Engineer: The target is a Tox-ART-HYD1 domain-containing protein from Streptosporangiales, possibly just one domain of it.

Target sequence: MPARLWHYTDEQGQRSILESRCLLPSLKDGNPKDARYGDGQYLSDVHPGTMSAAQLARCFVRVPWLSSRFTHYIEVDVTGLELVLCRRHVILVPGREPLALEGRIVCWGVNEWLGT

Starting minibinder: HIRRLRGLSRAEEEEDEAVARLKDELEEAARSGGSDALIEYYLREIRRYQGLDAEEIALGRAYVRALRAQ

Predicted structure:
């Protein structure tokens, strides 16, 4: 059972989550493509730096041209949360409520596949 | 603990295969000088399978333009 999972997002999304200390759920009645496996928070077991943003886009949204959405990450301690493995690399924390991240933010940064 | 979705994983796999094929055909059409109508057909099918919005498809068109310029 994983203790840590990663939320991949863009810079604005990361900033918003870090400022609010909560992760808003994806809801089917809001944007069904972002909640394909149900209402809740979508996380991944892909470790930062092991896939490029383009690879993440292919993994999460199946097309390479959406890579700009997966340039940043937040590492989240998911201890005690109910988890649903939806498909390879896609894990859901089910629910319609914001997920409080107080005490759960392990680290955060830019997801760079560093050639440097 | 973690639960695993059943049945949905197989359906997702079939959609993944369909999208991967459509993406390959889109790229081949772009590289081989395929018509704009063929390109739009593939983009429309990818949009349908993935639930992409108009902005996301516009990025796909830009992707095709970049491939054609190579």
């Amino acid at each position: 059972m994983p203790a840590r999972l990663w939320h991949y997002t863009d810079e604005q999304g990361q900033r918003s989550i870090l400022e609010s200390r909560c992760l808003l759920p994806s809801l089917k009645d809001g944007n069904p493509k972002d909640a394909r496996y149900g209402d809740g928070q979508y996380l991944s077991d892909v470790h930062p730096g092991t896939m490029s943003a383009a690879q993440l886009a292919r993994c999460f949204v199946r097309v390479p041209w959406l890579s700009s959405r997966f340039t940043h990450y937040i590492e989240v301690d998911v201890t005690g949360l109910e988890l649903v493995l939806c498909r390879r690399h896609v894990i859901l924390v089910p629910g319609r409520e914001p997920l409080a991240l107080e005490g759960r933010i392990v680290c955060w940064g830019v997801n760079e596949w560093l050639g440097t | 603990h973690i639960r695993r979705l059943r049945g949905l994983s197989r359906a997702e796999e079939e959609e993944d295969e369909a999208v991967a094929r459509l993406k390959d055909e889109l790229e081949e059409a772009a590289r081989s000088g395929g018509s704009d109508a063929l390109i739009e057909y593939y983009l429309r099918e990818i949009r349908r399978y993935q639930g992409l919005d108009a902005e996301e498809i516009a990025l796909g068109r830009a992707y095709v333009r970049a491939l054609r310029a190579q």

Analyst: All structures and binding changes here are computed predictions, not measurements.

Engineer: Binder Ala58, in helix 3, has no steady target contact. True or false: A58E strengthens binding.

Analyst: False; predicted binding is essentially unchanged, so the starting design remains the baseline. Glutamate finds no steady partner either.

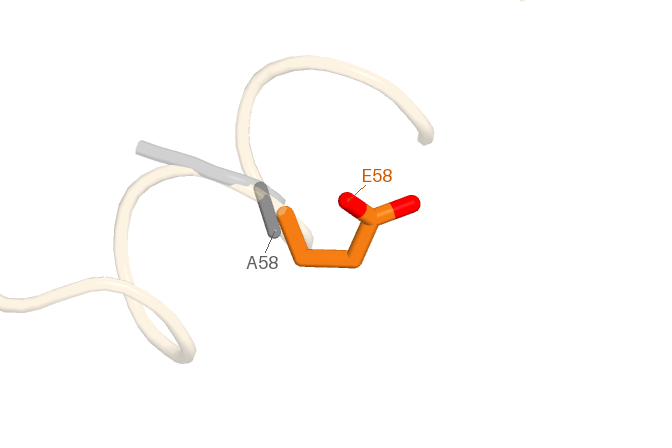
A58E, with no target residue close enough to draw; close-ups show old side chains gray, new ones orange and target residues blue. Each close-up shows one of several predicted models, with close polar atoms joined by dashes; the text counts only contacts that most of the models share.

Engineer: Binder Ile2, in the strand, packs against target Leu83, Val84, Leu85 and Ile91, while Leu26, in helix 1, meets target Trp65. Does I2V/L26N retain, exceed or fall short of baseline binding?

Analyst: It falls short in the prediction, with no reliable placement. Both mutations reduce hydrophobic surface, but either could be responsible.

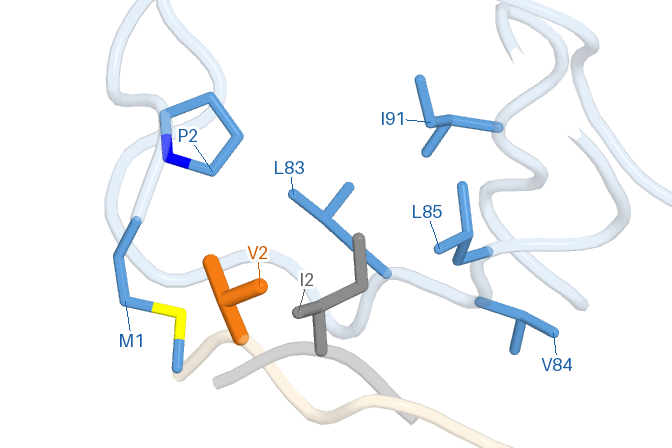
I2V beside target Leu83, Val84, Leu85 and Ile91.

Engineer: How does L26F alone, at that Trp65 contact, change binding?

Analyst: It erodes predicted binding, and the docking becomes uncertain. Phenylalanine is hydrophobic too, so leucine's size and shape probably matter.

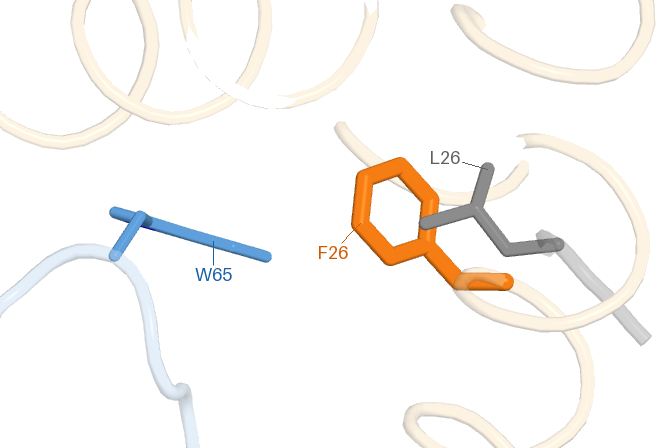
L26F beside target Trp65.

Engineer: Binder Glu28, in helix 1, has no steady contact; Gln50, in helix 2, rests against target Arg62. True or false: E28D/Q50A strengthens binding.

Analyst: False; predicted binding weakens, with no dependable pose. Aspartate suits helices less well than glutamate, but this pair cannot separate the effects.

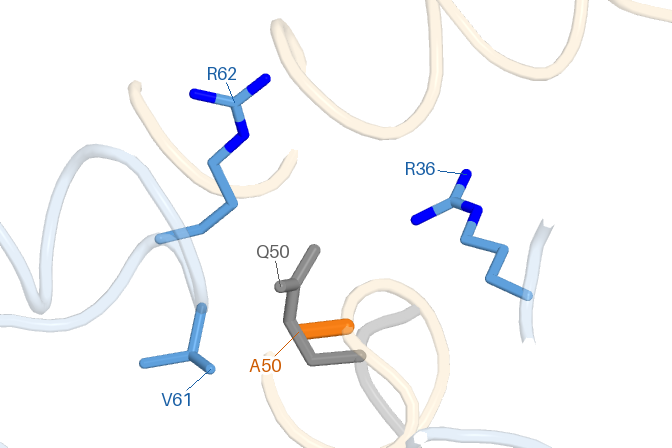
Q50A overlaid on the baseline's pose, near target Arg36, Val61 and Arg62.

Engineer: And Q50A alone, at that Arg62 contact: how does it compare with the baseline?

Analyst: It far exceeds it in predicted binding and becomes the baseline. Ala50 makes a backbone hydrogen bond with target Arg62, binder Glu12 makes one with target Arg36, and binder Leu52 reaches target Val63. A smaller side chain may let these loops settle closer. E28D now looks like the previous round's liability.

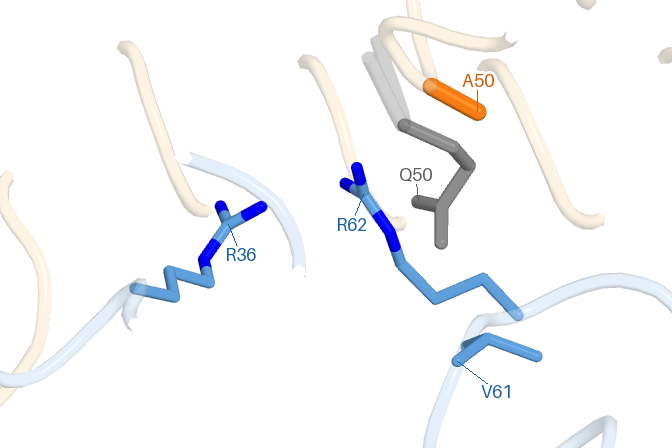
Q50A near target Arg36, Val61 and Arg62.

Engineer: Binder Lys23, in helix 1, touches target Pro64 and lies near the similarly charged Arg58. What does K23V do to binding?

Analyst: It sharply erodes predicted binding, leaving no credible pose. Removing charge repulsion ought to help, so the contacts don't explain this.

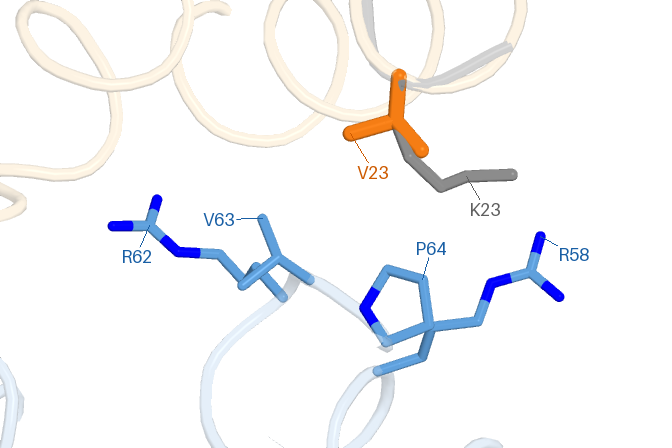
K23V overlaid on the baseline's pose, near target Arg58, Arg62, Val63 and Pro64.

Engineer: Binder Leu59, in helix 3, only grazes target Trp65 and Leu66. True or false: L59M strengthens binding.

Analyst: False; predicted binding is much weaker and the placement unresolved. Such light contact hardly accounts for that; perhaps leucine supports the binder's own helix packing.

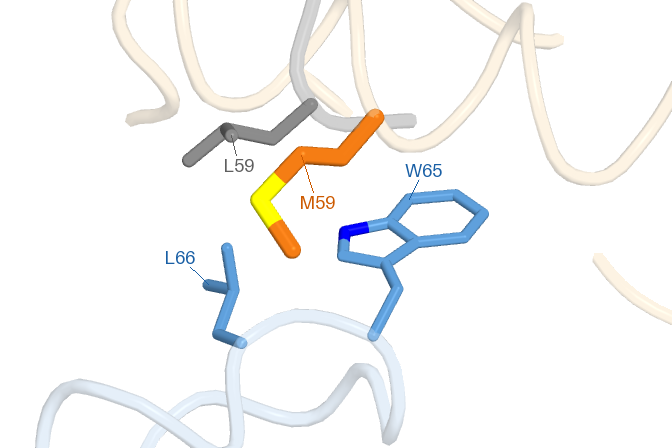
L59M beside target Trp65 and Leu66.

Engineer: Binder Tyr63, also in helix 3, lies against target Pro64 and Trp65. Does Y63N match the baseline?

Analyst: It falls far short in the prediction, without a trustworthy pose. Small, polar asparagine probably cannot cover those two rings as tyrosine does.

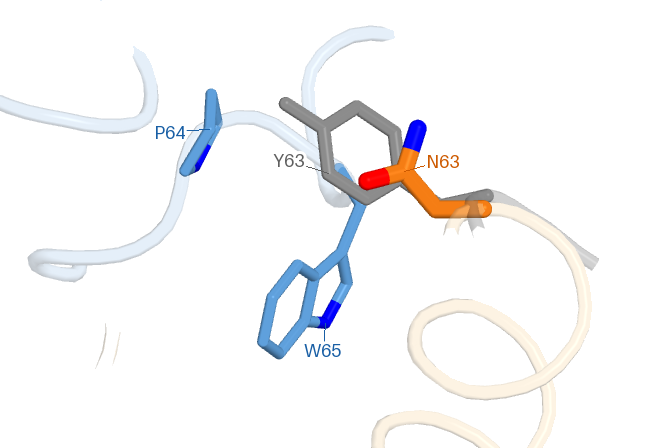
Y63N beside target Pro64 and Trp65.

Engineer: Binder Gly51, in a loop, brushes target Lys33. How does G51E change binding?

Analyst: It greatly erodes predicted binding. Glutamate merely skims target Lys33 and Arg36, while binder Glu12 and Asp16 lose their bonds to Arg36 and Leu52 leaves target Trp65. The added charge may disturb the network around Arg36.

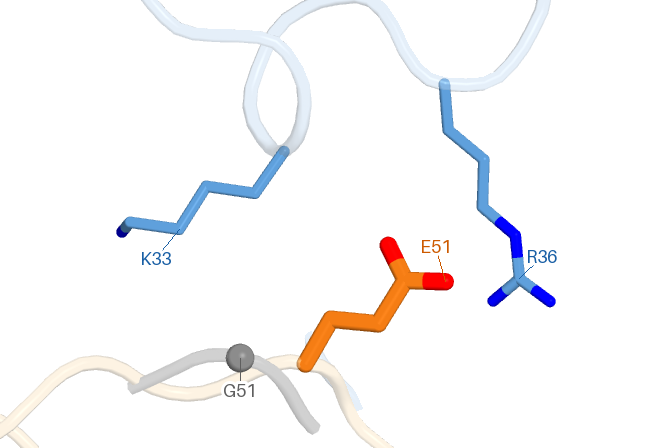
G51E near target Lys33 and Arg36.

Engineer: Binder Asp16, in helix 1, forms salt bridges with target Arg36 and Arg62. True or false: D16E strengthens binding.

Analyst: False; predicted binding is about the same, and Asp16 stays. The longer glutamate keeps Arg62 and trades Arg36 for target Arg87, apparently an even exchange despite a couple of contacts lost elsewhere.

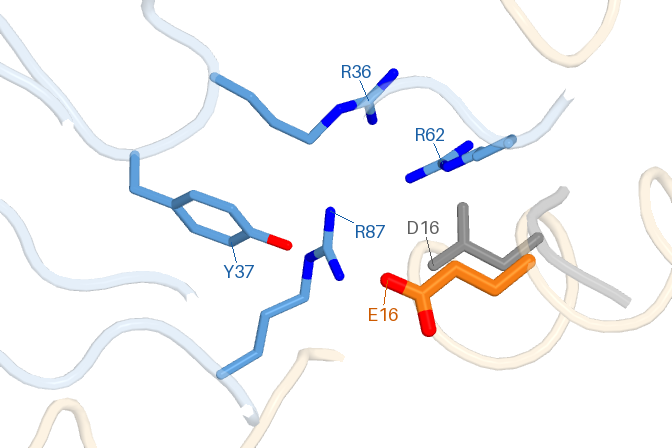
D16E among target Arg36, Tyr37, Arg62 and Arg87.

Engineer: Binder Glu56, in helix 3, pairs with target Lys33 and Arg69, makes a backbone hydrogen bond with Trp65 and touches Leu66. Where does E56Y stand against the baseline?

Analyst: Far short in predicted binding, with no convincing placement. Tyrosine likely fails because it puts neutral bulk between two positive partners.

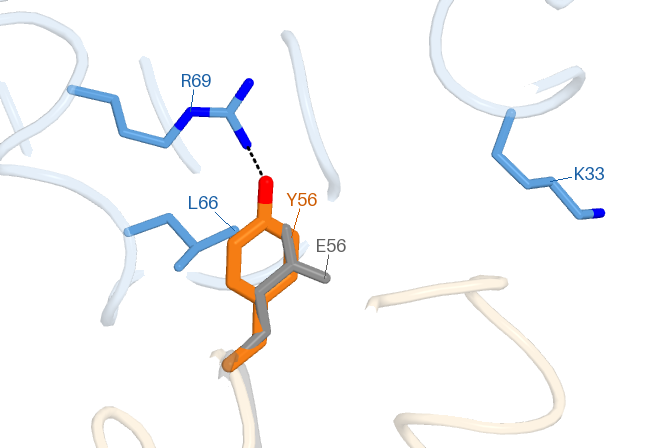
E56Y near target Lys33, Leu66 and Arg69.

Engineer: Binder Leu5, just past the strand, touches target Tyr37, Val84 and Cys86 and pairs backbones with Leu85. Gly51 still brushes target Lys33. What does L5H/G51Y do?

Analyst: It greatly boosts predicted binding, making a new baseline. His5 keeps the backbone pairing and adds a hydrogen bond to target Tyr37's backbone, while Tyr51 rests on target Pro32. Binder Glu12 also gains a salt bridge with target Lys28. Either the polar anchor or the ring contact could drive the gain.

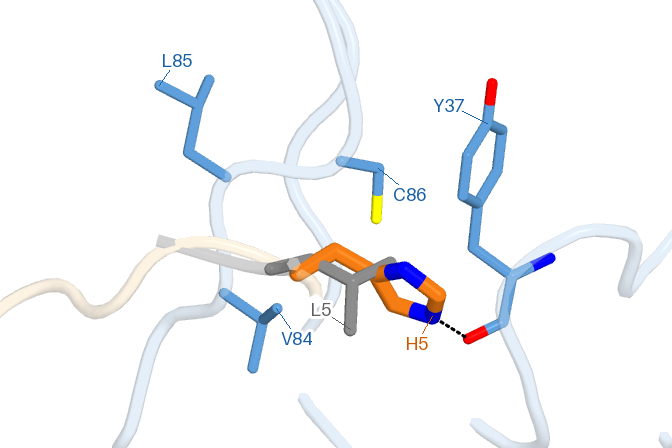
L5H near target Tyr37, Val84, Leu85 and Cys86.

Engineer: Binder Lys23 still touches target Pro64. True or false: K23V strengthens binding on this baseline.

Analyst: True, predicted binding improves, and Val23 is carried forward. It keeps the Pro64 contact, and binder Asp24 and Glu27 now form salt bridges with target Arg58, though Ile2 loses some packing. Removing lysine plausibly frees Arg58 for those acids. Given the earlier failure, the benefit seems to depend on L5H/G51Y being present.

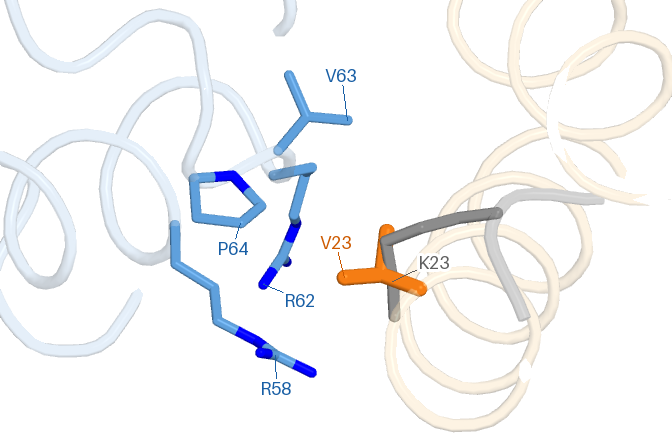
K23V near target Arg58, Arg62, Val63 and Pro64.

Engineer: Binder Glu15, in helix 1, pairs with target Arg36, and Glu56 with target Lys33 and Arg69. Does E15M/E56Q retain baseline binding?

Analyst: It falls short in the prediction. Met15 finds no steady partner, and Gln56 keeps the Trp65 and Leu66 contacts but neither salt bridge. Lost charge pairing is the likely cost, though each mutation's share is unknown.

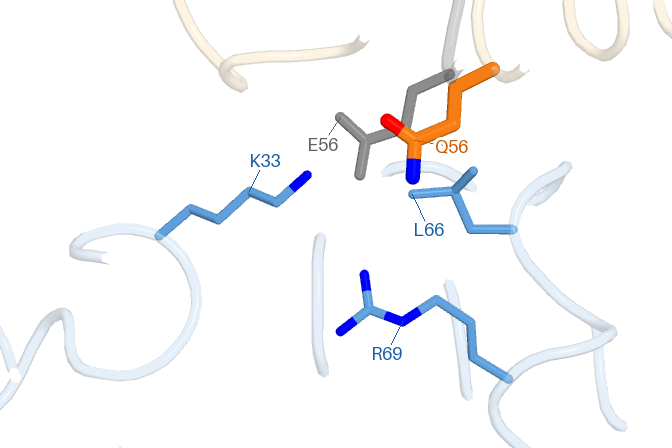
E56Q near target Lys33, Leu66 and Arg69.

Engineer: Binder Tyr51 now makes a backbone hydrogen bond with target Lys33. How does Y51W change binding?

Analyst: It erodes predicted binding. Tryptophan keeps that bond and packs against target Pro32 and Lys33, but binder Asp16 and Glu56 lose packing with target Arg62 and Arg69, respectively. The larger ring may shift the fit.

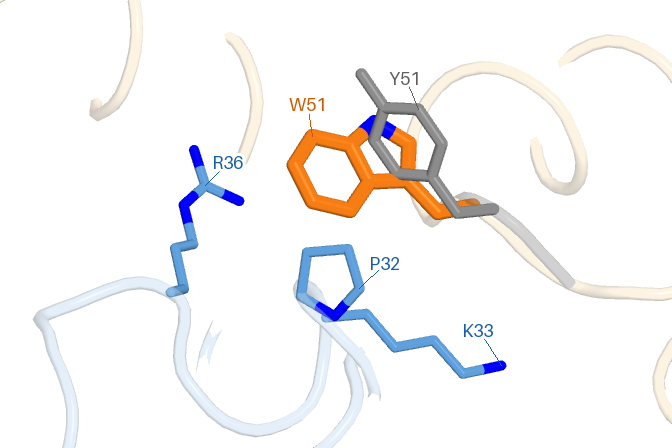
Y51W beside target Pro32, Lys33 and Arg36.

Engineer: Binder Arg4, in the strand, skims target Val84 and Leu85; Leu8, in the following loop, leans on target Tyr37. True or false: R4T/L8M strengthens binding.

Analyst: False; predicted binding drops steeply and no clear pose emerges. Disturbing the Tyr37 contact might contribute, but neither mutation is isolated.

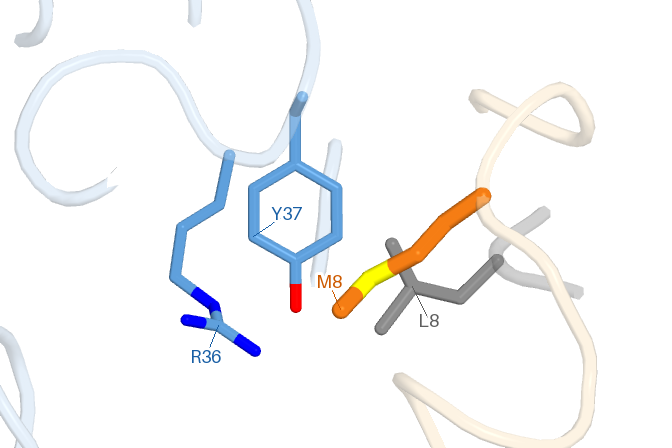
L8M near target Arg36 and Tyr37.

Engineer: Binder Ala50 now just brushes target Lys33, and Leu59 grazes target Trp65 and Leu66. Does A50L/L59R retain, exceed or fall short of baseline binding?

Analyst: It falls short in the prediction. Leu50 packs against target Arg62 and Arg59 hydrogen-bonds to target Ser68, but binder Glu12 and Glu15 lose contacts with target Arg36, and Val19 with Arg62. Renewed bulk at 50 may interfere, although losing Leu59 could equally matter.

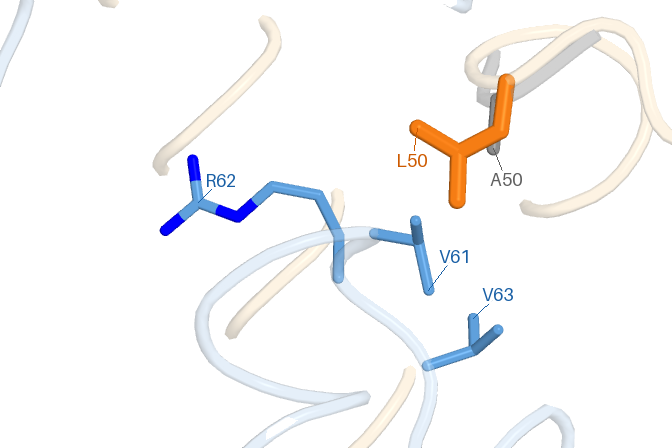
A50L near target Val61, Arg62 and Val63.

Engineer: Which design comes out best overall?

Analyst: The one carrying L5H/K23V/Q50A/G51Y, with a confidently modelled interface and far better predicted binding than the start.

Its sequence: HIRRHRGLSRAEEEEDEAVARLVDELEEAARSGGSDALIEYYLREIRRYAYLDAEEIALGRAYVRALRAQ

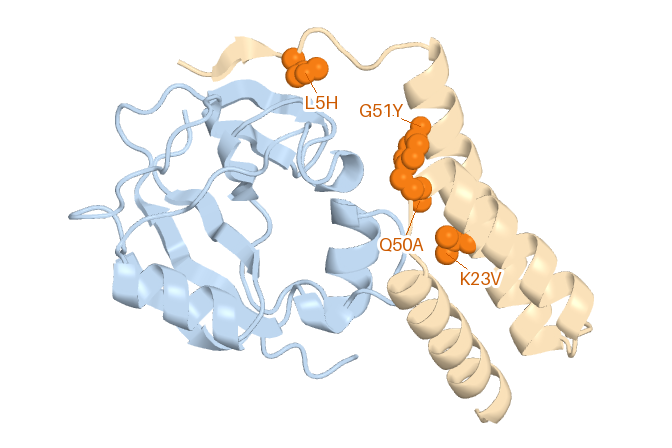
The final complex, with the target pale blue, the binder pale orange and side chains that differ from the start as orange spheres.

Engineer: What does this target want from a binder?

Analyst: The predictions favor a strand pairing with the backbone of target Leu83 and Leu85, with binder Ile2 packing alongside, Arg3 meeting target Glu82, and His5 and Leu8 against target Tyr37.

They also favor hydrophobic cover for target Pro64 and Trp65, supplied by binder Val23, Leu26, Leu43, Ile46, Leu52 and Tyr63. Acids should face the target's positive residues: binder Glu15 and Asp16 at Arg36, Asp16 also at Arg62, Asp24 and Glu27 at Arg58, and Glu56 at Lys33 and Arg69.

On the binder, they favor small alanine at 50, tyrosine at 51 together with His5, and valine at 23 once that pair is in place. They argue against glutamate or tryptophan at 51, neutralizing Glu56, shrinking Tyr63, and even hydrophobic replacements such as phenylalanine for Leu26 or methionine for Leu59.